Shaping a minibinder for a nucleotidyltransferase

How does a small helical protein grip a surface that is both oily and charged? The site on this nucleotidyltransferase is mostly helical, with phenylalanines and isoleucines set among lysines, arginines and glutamates. A binder has to cover the greasy side chains while accommodating charges of both signs. Every structure and binding outcome described here is a computed prediction, and none is a measurement.

Target sequence: MTEESRWILRFKNFEKSYMFFKKIVDREDFSNIEIAALIKSFEFTYEIAWKTVKDYLEEQGLPIKFPREAIKEGFRTEIIRDGQTWMQMLEKINELAHTYSEEIADDSVDLIKNKFYPAITQVYQYFKDRCE

Starting binder, 85 residues: SIEKYLKLLEKIDELIDIGEDMDDDDDDVDEEAVDARLVEASALLEPPSDEEDDPEERRIKELLQELLSIAIEALKAAKEEREES

In silico complex, binder last:
Amino acid sequence: MTEESRWILRFKNFEKSYMFFKKIVDREDFSNIEIAALIKSFEFTYEIAWKTVKDYLEEQGLPIKFPREAIKEGFRTEIIRDGQTWMQMLEKINELAHTYSEEIADDSVDLIKNKFYPAITQVYQYFKDRCE
Amino acid sequence: SIEKYLKLLEKIDELIDIGEDMDDDDDDVDEEAVDARLVEASALLEPPSDEEDDPEERRIKELLQELLSIAIEALKAAKEEREES
């Protein structure tokens, strides 16, 4: 018998990444290196978060392999309350991976702090409440 | 200078990419290569010499090392999970 579900093990890493992400989001001044750290922590936290959604849904019998599916099914099952922002996160990460520049990174700071962080926080709290 | 911190950022990127490959490539992951990357990343966490005199540069380095540590732990956990399946 397994002692813990796979999504719970992944959530422990999501929580560590989320707490670091939150710490960077709360900063007021951003040098170019701190902007890079904000973006990398966002990307990493987003990746673990959607995979936590995937693992949770797979335990419920819904096989999911790709992030767009995880977002769609997460929204349908009310794990993700803001599906539009989650799709925007997917699009922004793809943009950063393919067309990175300091100008795009600078323009992303407000979006990450003011839209993406609250959307990730809602999902973090969803799993935190269930991991108890 | 900022250039030494770029190496930390590059290693963080590398571990993120490996983690994505592990989830996307069911059985094609080269676990010996992953182990080598984890050893390289862990070496960047060792305490620096006393050459960081600027408090802001020290703070930036500590932030990046903390993120790198989180990425290392997440990749180790994912690797252990795959080995148990």

The binder faces the target with helices 1 and 3. Each trial mutates the baseline, meaning the best binder so far, and its mutations carry forward only if they improve on it.

1. Is the L6F, L9Y variant predicted to be a stronger or weaker binder than the baseline? Weaker. In helix 1, L6 has no lasting contact, while L9 rests against the target's A36. Two aromatic rings may be too bulky here, but the variant has no reliable bound structure in which to check.

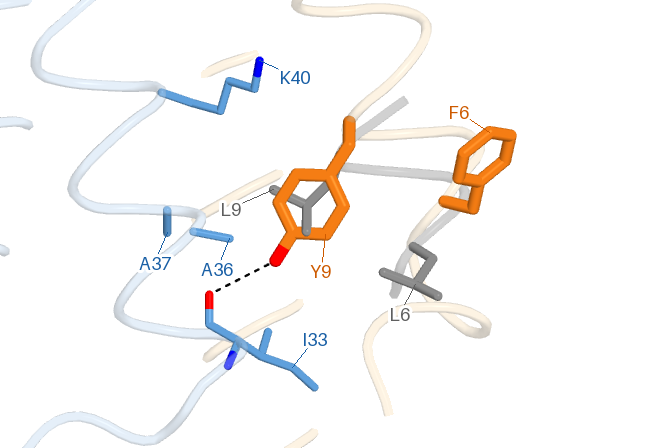
L6F and L9Y near target I33, A36, A37 and K40, with old side chains gray, new ones orange and target residues blue. Throughout, dashed lines are the polar contacts of just the one model drawn; only those that persist from model to model count as bonds in the text.

2. With E20Y and E66D, would the modelled binder hold the target more firmly? No, less firmly. E20 in helix 1 sits against the target's like-charged E47, and E66 in helix 3 touches target F20 and forms a salt bridge with K23. The new pose is uncertain, but a shorter aspartate might lose that bridge, outweighing any relief from removing the repulsion.

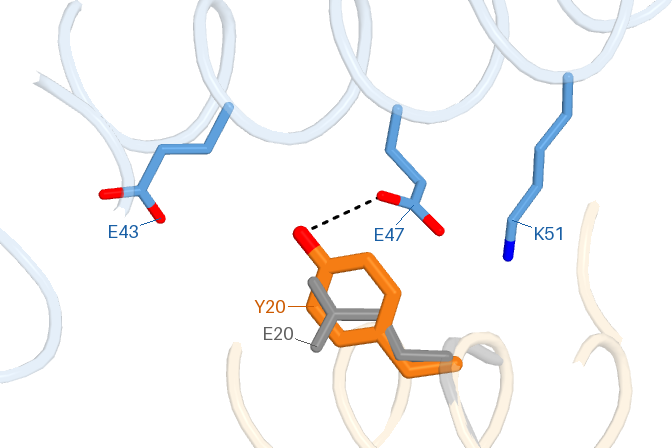
E20Y beside target E43, E47 and K51.

3. Can you tell whether Y5S is predicted to bind less or more avidly? About equally. Y5 in helix 1 leans on the target's I33, which serine only grazes. The ring's contact appears dispensable, and the baseline stays.

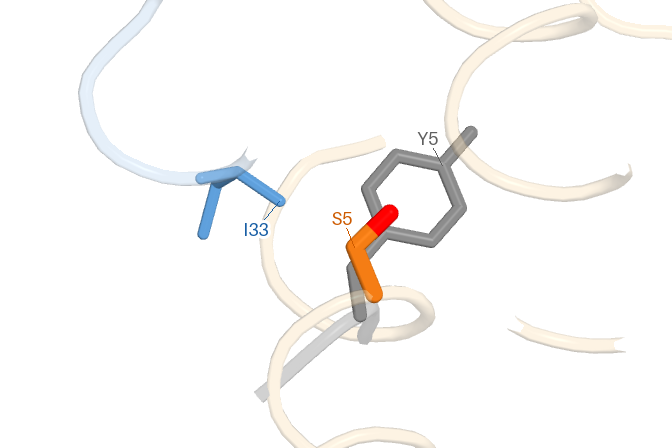
Y5S beside target I33.

4. Do I2V and E73F make a stronger or weaker binder in the prediction? Weaker. I2 in helix 1 just brushes target I33, and E73 in helix 3 pairs with target K16. Phenylalanine cannot form that salt bridge, a plausible cost, though no dependable pose emerges and the mutations cannot be separated.

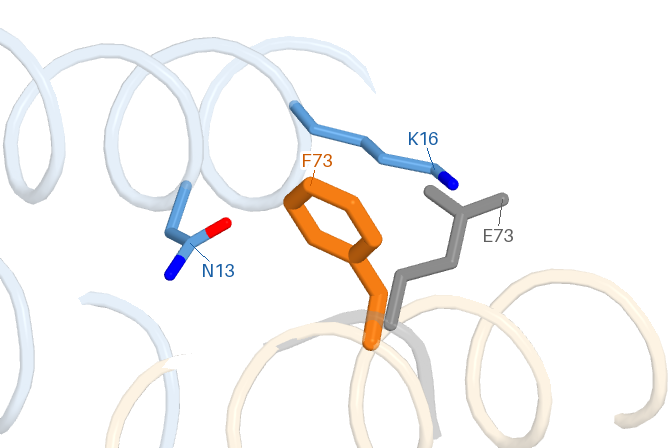
E73F beside target N13 and K16.

5. Would D26K with E66D give a firmer predicted hold? No, a looser one. D26 lies in a binder loop without steady target contact, and the variant cannot be placed with confidence. E66D has now featured in two losses, hinting that glutamate's reach toward target K23 matters, although each loss includes another mutation.

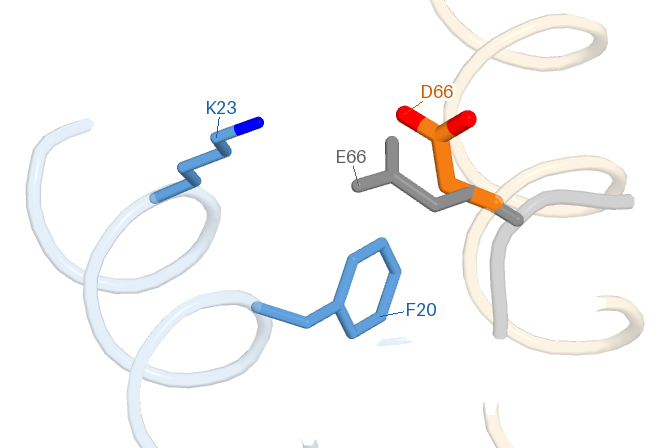
E66D beside target F20 and K23.

6. Is the L67Y, I70F variant expected to bind less or more avidly? Less avidly. In helix 3, L67 meets the target's F20, K40 and S41, and I70 meets its K16, S17, F20 and F44. These closely surrounded positions may lack room for rings, though the variant's pose is too uncertain to show a clash.

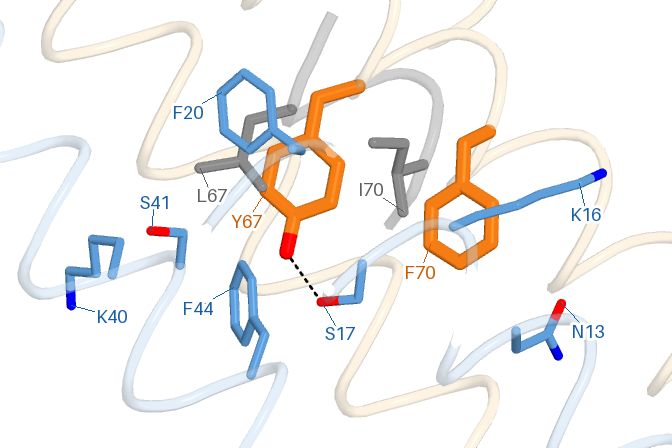
L67Y and I70F among target K16, S17, F20, K40, S41 and F44.

7. Is I16M a stronger or weaker predicted binder? Stronger, and it becomes the baseline. I16 in helix 1 contacts target F44, and methionine keeps that contact while also reaching E43. Its longer, flexible chain probably fits this surface better. Elsewhere, binder L9 shifts from target A36 to K40, binder I12 joins it there, and binder A74 loses touch with F44.

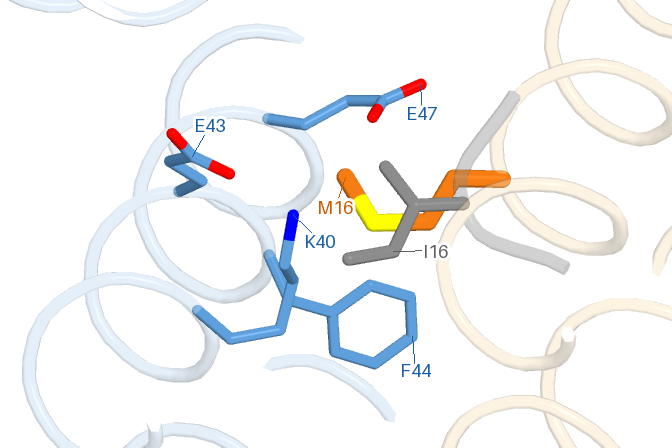
I16M among target K40, E43, F44 and E47.

8. With E20R and E81R, would the modelled grip be firmer? Yes, and both carry forward. In helix 1, R20 turns repulsion from target E47 into a salt bridge. In helix 3, R81 gives up glutamate's bridge to target R6 and lies against target L9, close to the positive R6 and R10. Charge chemistry points to E20R as the benefit, but neither mutation is tested alone.

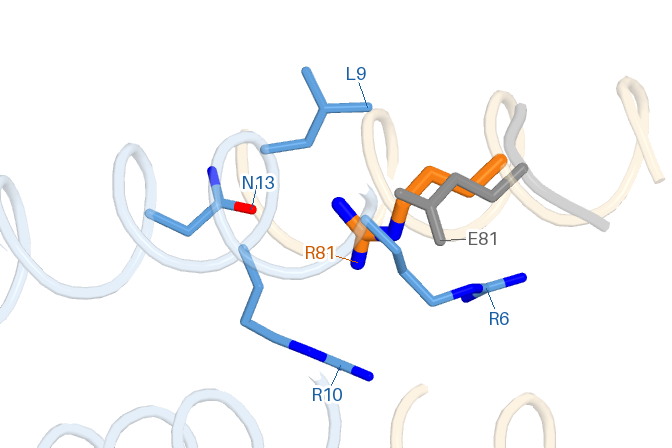
E81R among target R6, L9, R10 and N13.

9. What of I60T with A74I: is predicted binding less or more avid? Less avid. In helix 3, I60 covers target I33 and E34, whereas the smaller, more polar threonine keeps only I33. I74 adds target F44 to alanine's contact with N13, while binder L67 gains F44 and binder I70 loses S17. Lost coverage at 60 or crowding at 74 could be responsible.

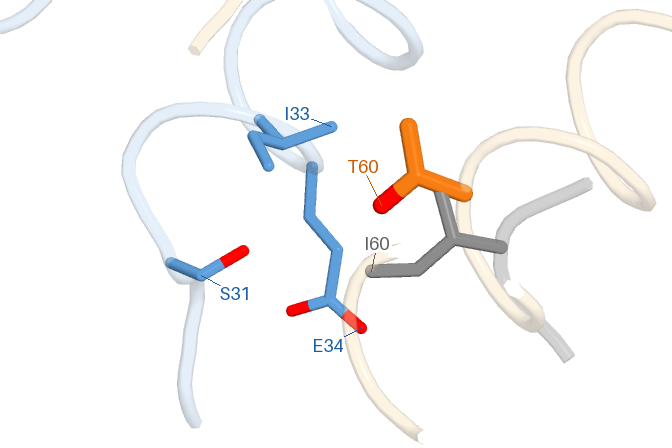
I60T near target S31, I33 and E34.

10. Do Y5S and D13I together give a stronger or weaker predicted binder? Stronger, and both enter the baseline. Serine again only grazes target I33. D13 in helix 1 bridges to target K40 but also sits near the negative E43; isoleucine removes both charge interactions and still lies against K40, whose long stem is hydrophobic. The gain comes even though binder L9 and I12 leave K40 and binder L64 leaves A37. Since Y5S alone was neutral on an earlier baseline, D13I is the likelier cause.

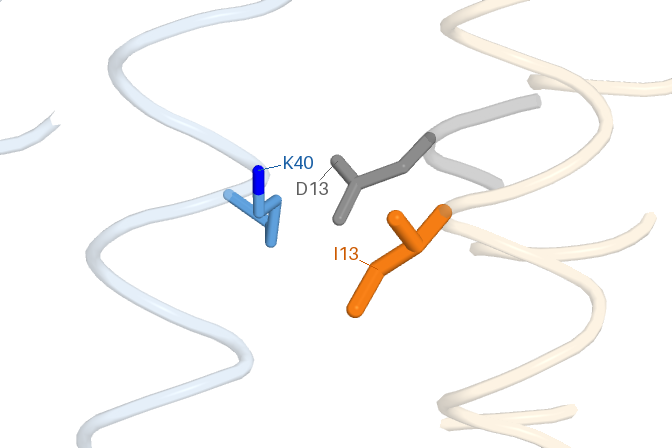
D13I beside target K40.

11. Would I2V with M16Q tighten the predicted hold? No, it loosens greatly. Binder I2 now rests on target I33, and valine scarcely reaches it, though binder S5 moves into contact. Q16 still touches target F44, but a polar amide probably suits that ring less well than methionine does. Either mutation could contribute.

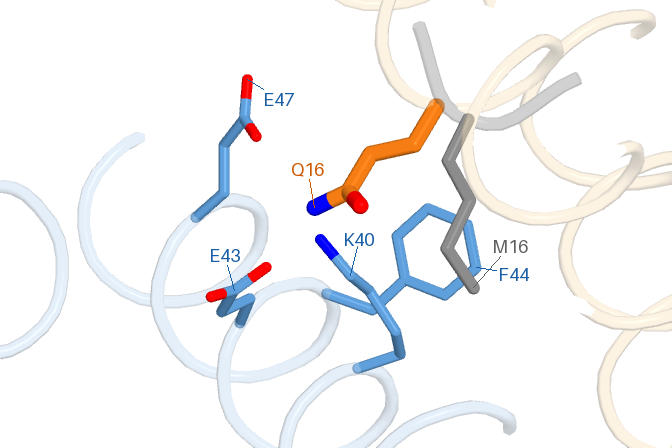
M16Q among target K40, E43, F44 and E47.

12. Is E73S computed to bind less or more avidly? Less avidly. In this baseline, binder E73 only skims target N13 and K16. Serine gains a hydrogen bond to K16, and binder M16 and L63 pick up target K40 and R27, respectively, so the contacts do not explain the loss. Perhaps glutamate's charge or its greater preference for helices matters.

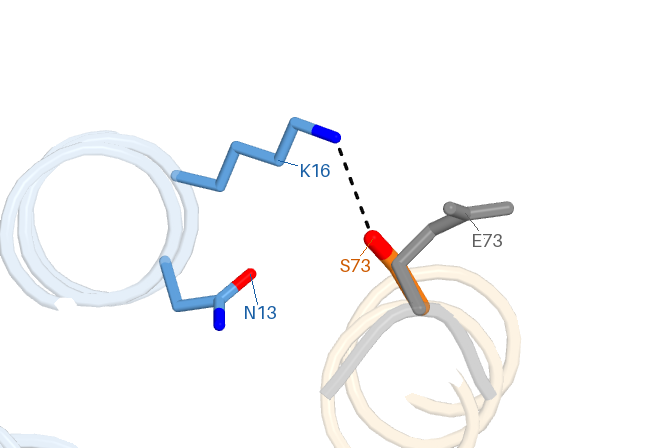
E73S beside target N13 and K16.

13. Is the L64A, E73G variant a stronger or weaker predicted binder? Much weaker, with no trustworthy pose. L64 in helix 3 lies against target I33, which alanine may be too short to reach. Glycine at 73 removes a charge near target K16 and may also destabilize the helix.

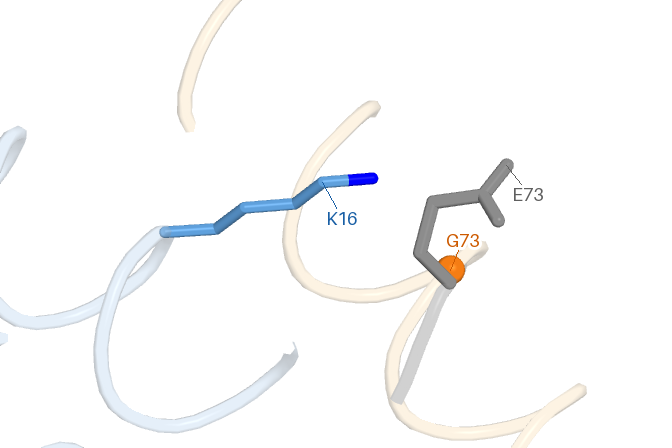
E73G near target K16, with the variant laid onto the earlier design's pose.

14. With A74I alone, would the modelled binder hold on more firmly? No, far less firmly. Binder A74 now touches target F44, and isoleucine contacts both F44 and N13. However, binder I70 moves from F44 to K16, binder R59 loses its bridge to E34, and binder R81 loses contact with R10. The larger, branched side chain seems to nudge helix 3 out of place.

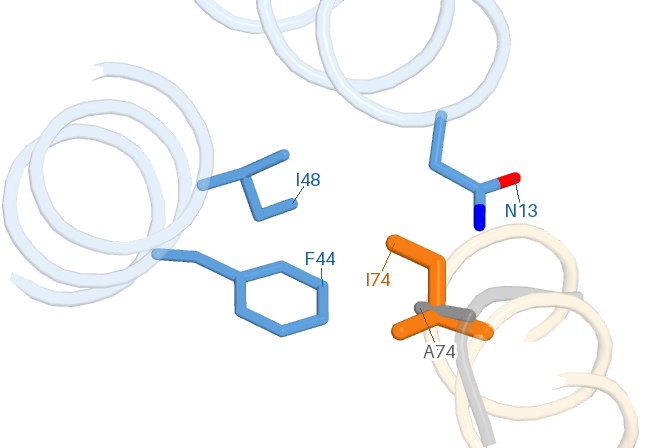
A74I among target N13, F44 and I48.

15. Does E10A bind less or more avidly in the prediction? About equally, so it is not kept. Neither glutamate nor alanine at this helix 1 position makes a lasting target contact, which probably explains the indifference.

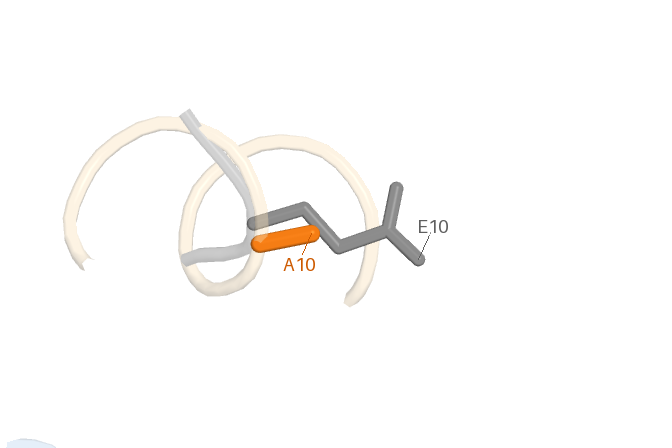
E10A, with no target residue close enough to be drawn.

16. Do L64K and A74N make the predicted binding stronger or weaker? Much weaker, and the pose is unresolved. Lysine puts a charge where leucine meets target I33, and asparagine puts a larger, polar group where alanine meets target F44. Both look ill-suited to oily partners, but their effects cannot be separated.

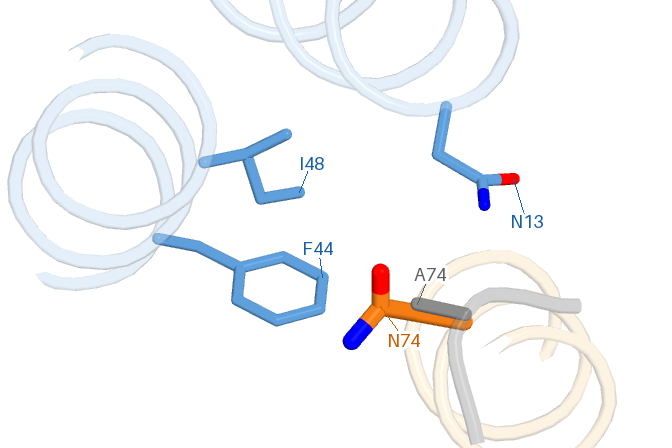
A74N among target N13, F44 and I48.

17. Would I13V with E66Y produce a firmer modelled hold? No, a far looser one, without a convincing pose. Valine offers less surface to target K40. Tyrosine might still touch target F20, but it cannot replace glutamate's salt bridge to K23. Either loss could matter.

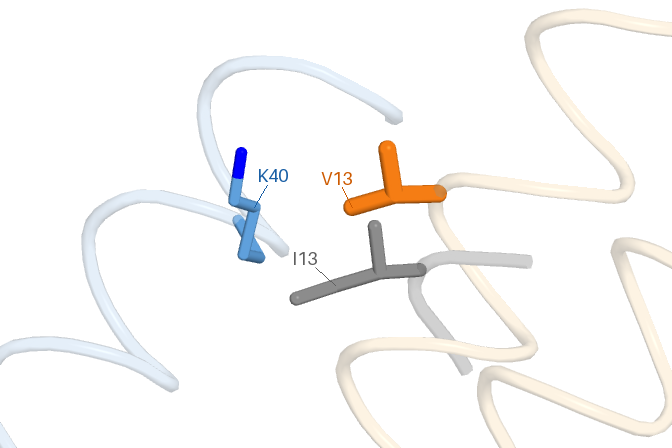
I13V beside target K40.

18. Is the M16I, L64K variant predicted to bind less or more avidly? Far less avidly, with no reliable placement. M16I undoes the earlier gain beside target F44, and L64K again replaces the leucine facing target I33 with a charge. Both probably contribute.

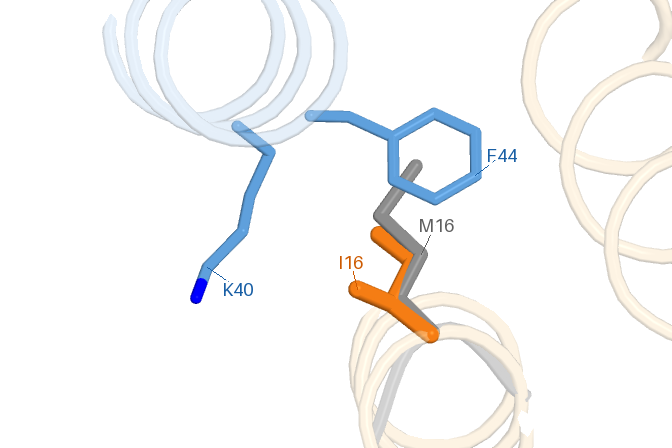
M16I near target K40 and F44, with the variant laid onto the earlier design's pose.

The best design is the baseline from trial 10, carrying Y5S, D13I, I16M, E20R and E81R. Its interface is modelled with confidence, and it is predicted to bind far better than the starting design.

Final sequence: SIEKSLKLLEKIIELMDIGRDMDDDDDDVDEEAVDARLVEASALLEPPSDEEDDPEERRIKELLQELLSIAIEALKAAKERREES

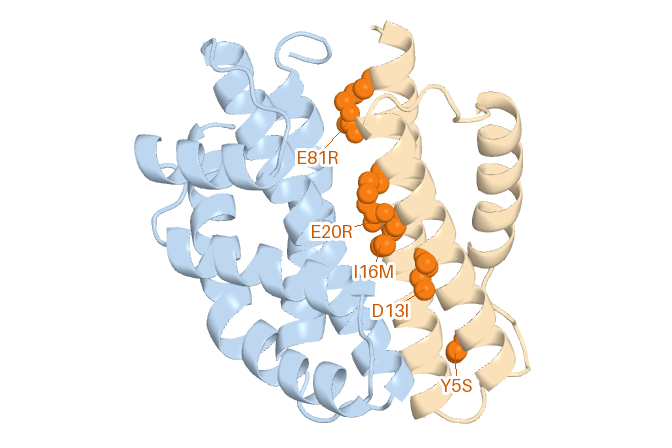
The final complex, with the target pale blue, the binder pale orange and side chains that differ from the start as orange spheres.

So what does this target want? The predictions favor a nonpolar core with modestly sized side chains. Binder L63, L67 and I70 surround target F20, while M16, I70 and A74 meet target F44, with flexible methionine preferred at 16 and small alanine at 74. Binder I2 and L64 cover target I33, and isoleucine at 13 appears to suit the stem of target K40.

Around that core, the favored design pairs opposite charges: binder R20 with target E47, D23 with R10 and K51, D24 with K51, R59 with E34, and E66 with K23. Glutamate is also preferred at binder position 73, while positions 5 and 10 tolerate smaller residues and the value of R81 remains unclear.

The predictions argue against enlarging binder position 74 or shrinking 73. More tentatively, since these mutations came in pairs, they argue against rings at 67 and 70, polar residues at 16 and 60, a small or charged residue at 64, and any replacement of E66.